# Tuning a nanobody against a Chloroflexota DUF3224 protein

The target is a DUF3224 domain-containing protein from Chloroflexota, and the sequence here may be one domain of it. The site is mostly β-strand with some adjoining loop, a polar surface of glutamates, threonines and glycines.

Target sequence: MTQVFYSMLFTGKLASVEGVDNQRNGKLAAQSSRITSVAGPGGIRGSIEPIEGEETVFESLITMTERGIFQEHGSIAFGSNGNTLTFTTLGAGHIGPSAESGVNQGAVIFRVEGGEGQFEGATGLITSNFTTTRAGDVVDHQFGVIYTG

Starting nanobody: QVQLQESGGGTVQPGGSLKLSCSAAPELTGSGRIIGWFRQAPGQEREFVAGITFRGGKTYYADSVKGRFTISRDNAMNAVYLQMNSVKAEDTAVYYCAAGFETRYPDDPGRYQYWGQGTQVTVSS

Numbering runs sequentially along each chain, without an antibody scheme. All structures and binding effects here are computational estimates that experiments would have to confirm.

At the start, the nanobody's CDR1 reaches target Glu59 and Thr84, and CDR2 reaches target Glu116 and Glu120. CDR3 lies across target His73 to Ser75 and Thr86, extending to Leu61 and Glu113. Each mutant is compared with its parent, the best design so far. Substitutions are always in the nanobody, and target residues are marked as such.

## Tyrosine in place of Arg55, arginine in place of Glu102, aspartate in place of Arg104

Arg55 only grazes the target. Glu102 makes a backbone hydrogen bond to target Thr86 but sits near the like charge of target Glu116. Arg104 bonds to the backbone of target Val112 and leans on target Glu113.

The mutant far outperforms the start in silico and becomes the parent. Arg102 keeps the backbone bond, adds bonds to target Thr86 and the Glu113 backbone, and lies over target Gly114 and Gly115. Tyr55 bonds to the target's Asn81 backbone, while Asp104 lands near the like charge of target Glu113. Ser31 and Gly32 gain bonds to target Glu116, and Lys58 loses its salt bridge to target Glu120. Reversing the charge at 102 plausibly suits this acidic patch, but no substitution is isolated.

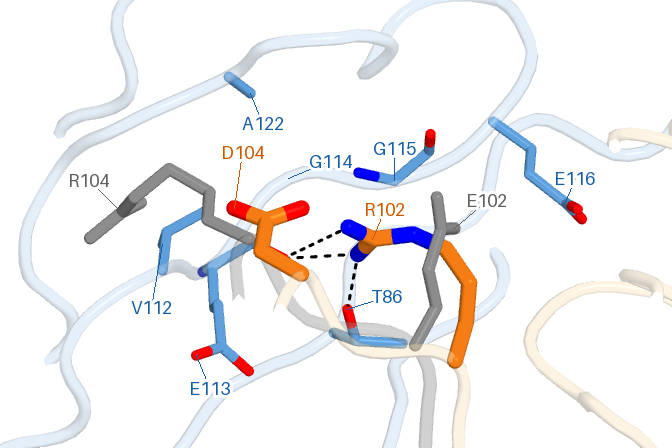
Arginine in place of Glu102 and aspartate in place of Arg104 near target Thr86, Glu113 and Glu116, with old side chains gray, new ones orange and target residues blue. In every panel, a dashed line is a polar contact in that particular model; the description keeps to bonds found in a majority of the models.

## Asparagine in place of Ser31, lysine in place of Thr53

Ser31 hydrogen-bonds to target Thr84 and Glu116, and Thr53 brushes that same glutamate. This pair ranks far lower, and the model cannot place the nanobody reliably. Larger side chains may crowd the area, though either could be responsible.

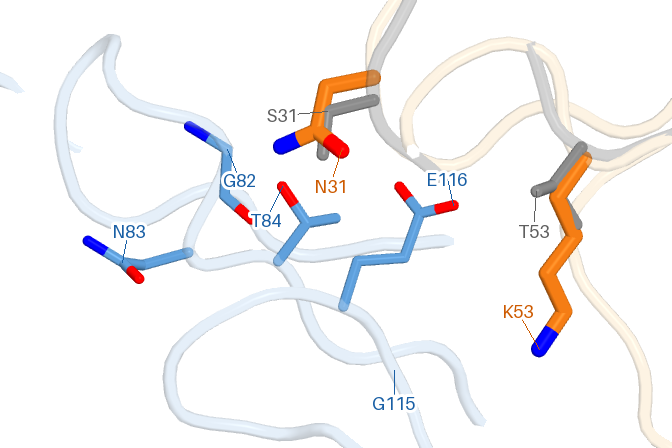
Asparagine in place of Ser31 and lysine in place of Thr53, laid onto the parent's pose near target Thr84 and Glu116.

## Arginine in place of Gly56

Gly56, in CDR2, is in faint contact with target Glu116. The substitution is computed to be unfavorable. Arg56 rests against that glutamate and bonds to the target's Asn81 backbone, and Thr53 gains a bond to target Glu116. However, Ser31 and Gly32 lose theirs, and Gln113 loses its bond to target Asn25. The long side chain probably displaces a better arrangement.

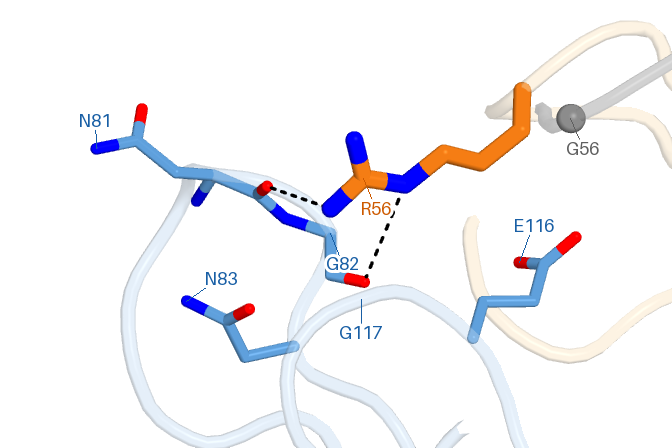
Arginine in place of Gly56, beside target Asn81 and Glu116.

## Histidine in place of Phe101, lysine in place of Tyr105

Phe101 covers target Glu59, Ser60 and His73 to Ser75, whereas Tyr105 hardly reaches target Glu113. The mutant ranks far worse, with no dependable binding mode. I suspect the smaller, polar histidine covers the flat patch around target Gly74 poorly, but the lysine may contribute.

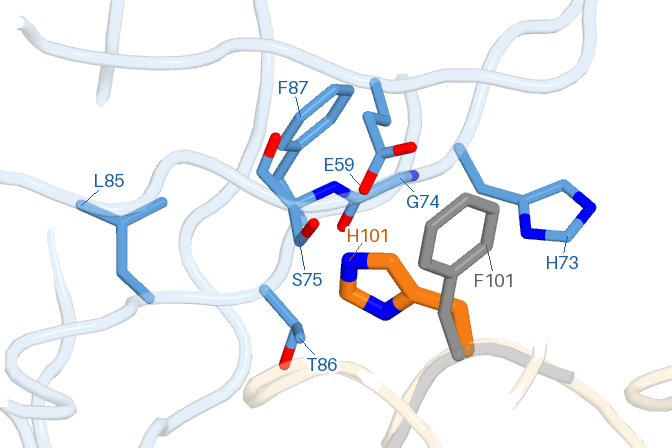
Histidine in place of Phe101, laid onto the parent's pose over target Glu59 and His73 to Ser75.

## Lysine in place of Arg102, proline in place of Arg111

Arg102 bonds to target Thr86 and the Glu113 backbone, and Arg111 forms a salt bridge with target Glu113. Together the substitutions underperform badly in silico, leaving the pose uncertain. Lysine lacks arginine's flat, multi-donor group, while proline removes a charge and constrains the loop; either might explain it.

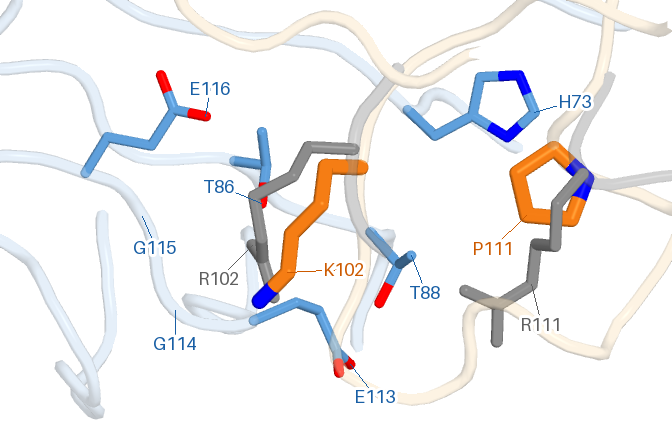
Lysine in place of Arg102 and proline in place of Arg111, near target Thr86 and Glu113.

## Lysine in place of Arg33

Arg33, in CDR1, forms a salt bridge with target Glu59. The modelled interaction gets stronger, and this mutant becomes the parent. Lys33 keeps the bridge, while Tyr114 loses a bond to target Asn25. Lysine may fit the space more easily, but the contacts do not explain the gain.

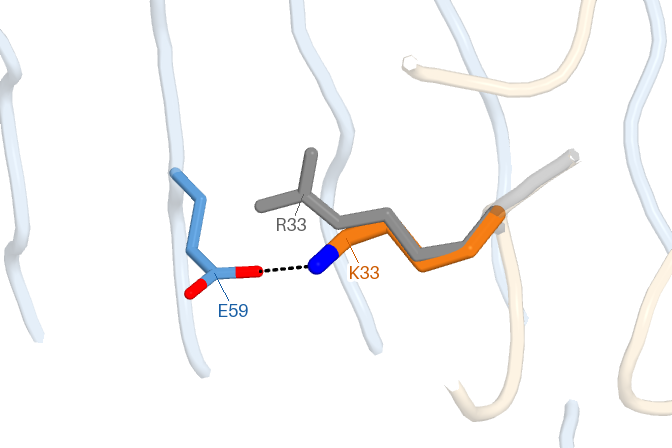
Lysine in place of Arg33, opposite target Glu59.

## Glycine in place of Tyr55, phenylalanine in place of Tyr105

Tyr55 bonds to the target's Asn81 backbone and lies against target Gly82 and Glu116. Tyr105 rests on target Glu113. The ranking is essentially unchanged, so the parent stays. Both new residues only skim the target, and Arg102 gains contact with target Glu116. Neither tyrosine seems essential, unless opposing effects cancel.

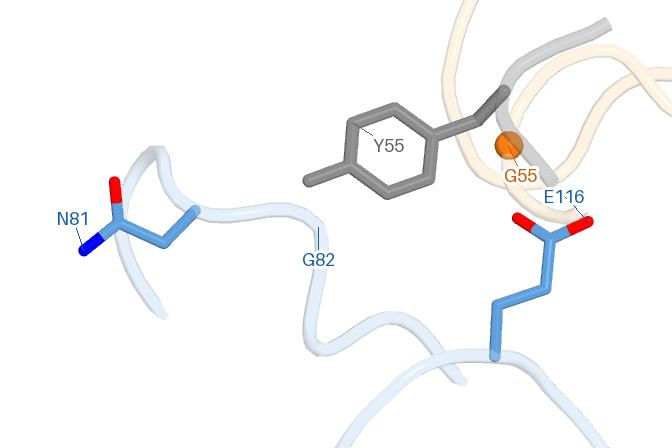
Glycine in place of Tyr55, near target Asn81, Gly82 and Glu116.

## Tyrosine in place of Lys33, glutamine in place of Phe101

Lys33 pairs with target Glu59, and Phe101 covers the neighboring patch around target Gly74. This combination is computed to be strongly unfavorable, and no convincing complex emerges. It removes a charge and a hydrophobic ring from the same region, and either loss could be decisive.

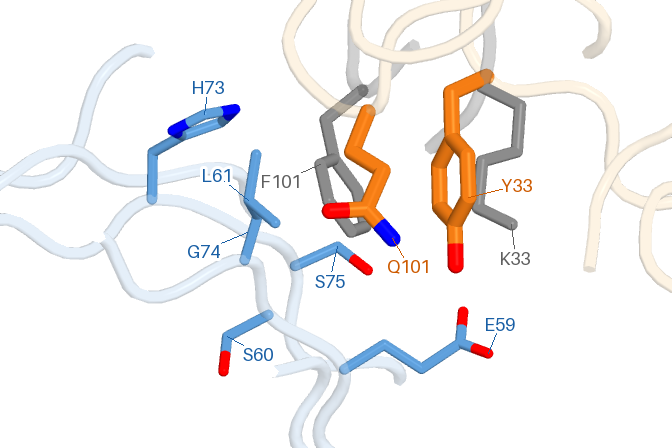
Tyrosine in place of Lys33 and glutamine in place of Phe101, laid onto the parent's pose near target Glu59 and His73 to Ser75.

## Asparagine in place of Gly32, asparagine in place of Thr53, lysine in place of Arg102

Gly32 bonds through its backbone to target Glu116, which Thr53 grazes. Arg102 spans target Thr86 and Glu113 to Gly115. The mutant ranks much lower and cannot be docked with confidence. A second setback involving Lys102 hints that charge alone is insufficient there, although the asparagines confound that reading.

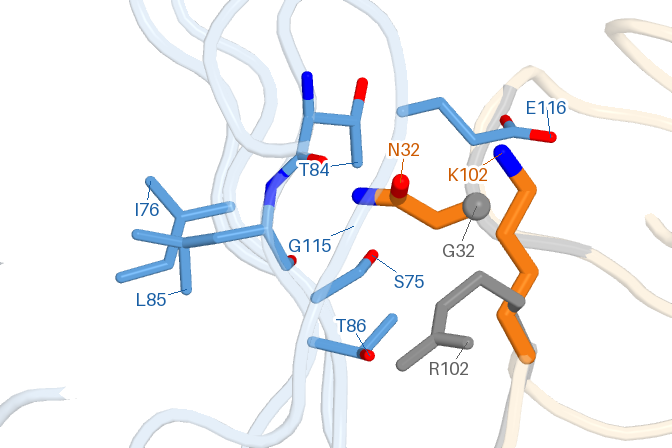
Lysine in place of Arg102 and asparagine in place of Gly32, laid onto the parent's pose near target Thr84, Thr86 and Glu116.

## Isoleucine in place of Gly32, threonine in place of Gly56, glutamate in place of Arg102

Both glycines make backbone bonds to target Glu116, and Arg102 holds target Thr86 and the Glu113 backbone. The modelled interaction gets far weaker, with no trustworthy pose. Branched side chains may obstruct the close backbone approach, and Glu102 returns a negative charge to an acidic area. The starting design docks with Glu102, so that is probably not the whole cause.

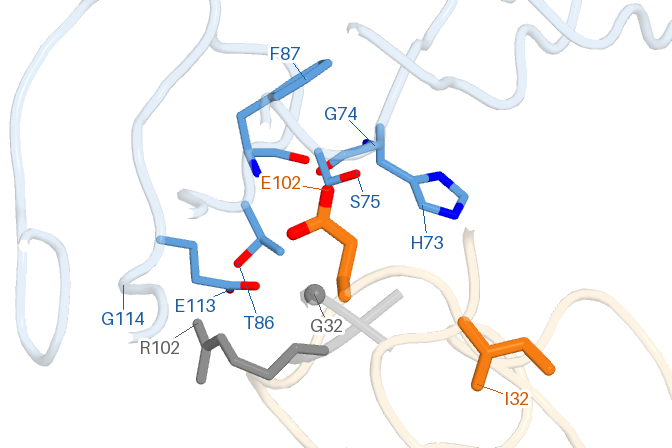
Glutamate in place of Arg102 and isoleucine in place of Gly32, laid onto the parent's pose near target Thr86, Glu113 and Gly114.

## Lysine in place of Asp104, lysine in place of Gln113

Asp104 lies against target Glu113 despite their shared charge. The nanobody's Gln113 bonds to target Asn25 and rests on target Leu61. The result ranks far worse. Lys104 makes a backbone bond to target Glu113 but no salt bridge, and Lys113 nearly loses touch with the target. Bonds from Gly56, Thr103 and the Arg102 backbone also disappear, suggesting that the disturbance spreads across the interface.

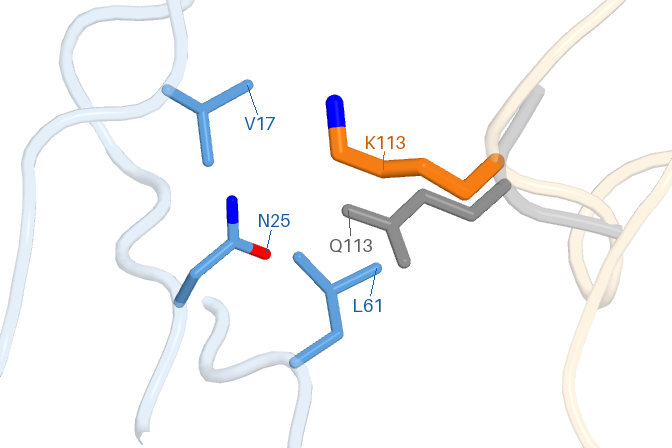
Lysine in place of Gln113, near target Val17, Asn25 and Leu61.

## Serine in place of Asp104

Here the acidic Asp104, next to target Glu113, changes alone. Serine underperforms the parent in silico. It removes the like-charge pairing and makes a backbone bond to that glutamate, while Tyr105 loses its hold there. The contacts give no clear reason; perhaps aspartate helps shape CDR3.

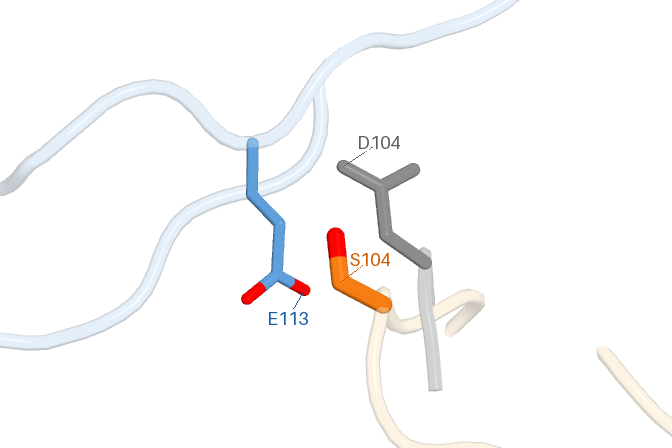
Serine in place of Asp104, beside target Glu113.

## Lysine in place of Gly30, glutamate in place of Tyr105

Gly30 has no lasting target contact, and Tyr105 leans on target Glu113. The mutant ranks higher and becomes the parent. Lys30 also stays clear of the target, and Glu105 only brushes it. Meanwhile, Arg102 settles against target Thr86, and Asp104 gains a backbone bond to target Glu113. Similar contacts appear in the lower-ranked Ser104 mutant, so they cannot by themselves explain the gain, which may be indirect.

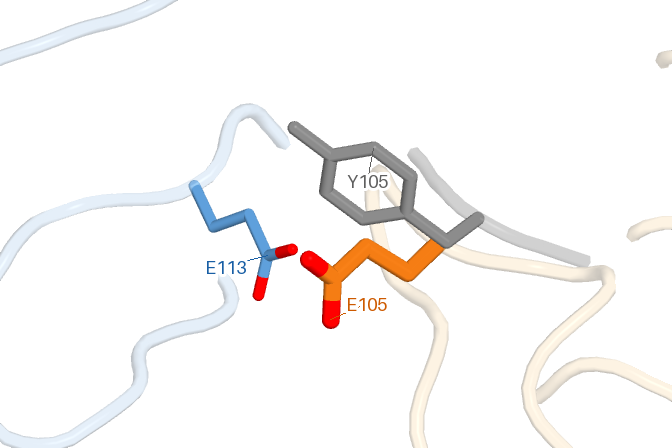
Glutamate in place of Tyr105, near target Glu113.

## Phenylalanine in place of Ser31, alanine in place of Asp104, tyrosine in place of Arg111

Ser31 bonds to target Thr84, Glu116 and the Gly82 backbone. Asp104 and Arg111 both engage target Glu113, by a backbone bond and a salt bridge respectively. These substitutions are computed to be highly unfavorable, and the nanobody's placement becomes unreliable. A bulky ring replaces a snug hydroxyl and a salt bridge is removed, so several causes are plausible.

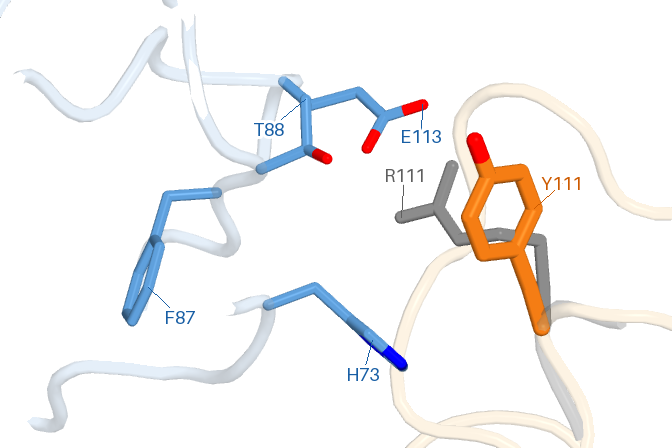
Tyrosine in place of Arg111, laid onto the parent's pose near target His73, Thr88 and Glu113.

## Tyrosine in place of Phe101, glutamate in place of Asp104, methionine in place of Arg111

Phe101 covers the patch around target Gly74, while Asp104 and Arg111 meet target Glu113. The mutant ranks far below the parent, without a credible pose. The added hydroxyl, the longer acid or the lost salt bridge could each be at fault.

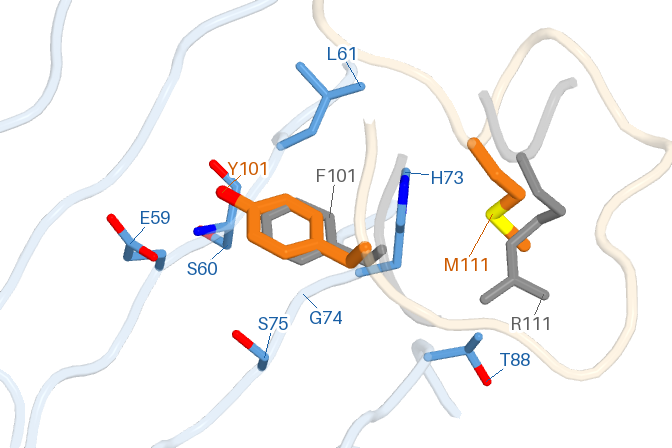
Tyrosine in place of Phe101 and methionine in place of Arg111, near target Glu59, His73 to Ser75 and Thr88.

## The final design and what this target wants

The best design overall is the mutant that introduces Lys30 and Glu105, and it also carries Lys33, Tyr55, Arg102 and Asp104. It ranks far better than the start, and its interface is predicted with confidence.

Final nanobody: QVQLQESGGGTVQPGGSLKLSCSAAPELTKSGKIIGWFRQAPGQEREFVAGITFYGGKTYYADSVKGRFTISRDNAMNAVYLQMNSVKAEDTAVYYCAAGFRTDEPDDPGRYQYWGQGTQVTVSS

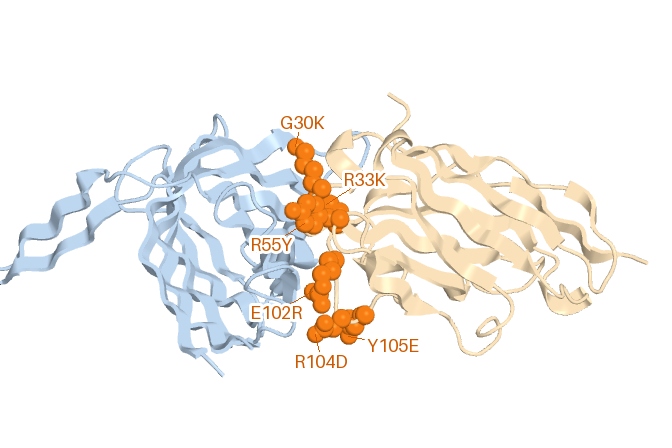
The whole final complex, with the target pale blue, the nanobody pale orange and side chains that differ from the start as orange spheres.

The predictions favor precisely placed positive charge on the nanobody: lysine at 33 for target Glu59, arginine at 111 for target Glu113, and arginine at 102 across target Thr86 and Glu113 to Gly115. They favor phenylalanine at 101 over the patch around target Gly74, and small residues around target Glu116, namely Ser31, Gly32 and Gly56. Thr103 supplies a hydrogen bond to target Glu113, and the nanobody's Gln113 supplies one to target Asn25. Most of these preferences rest on combined substitutions, and only positions 33, 56 and 104 are tested alone.

Positions 55 and 105 appear more tolerant. The modelling argues against bulk around target Glu116, polar replacements for Phe101 and giving up the salt bridges. It also warns against judging by charge alone on this acidic surface, since glycine outranks arginine at 56 and aspartate outranks serine at 104.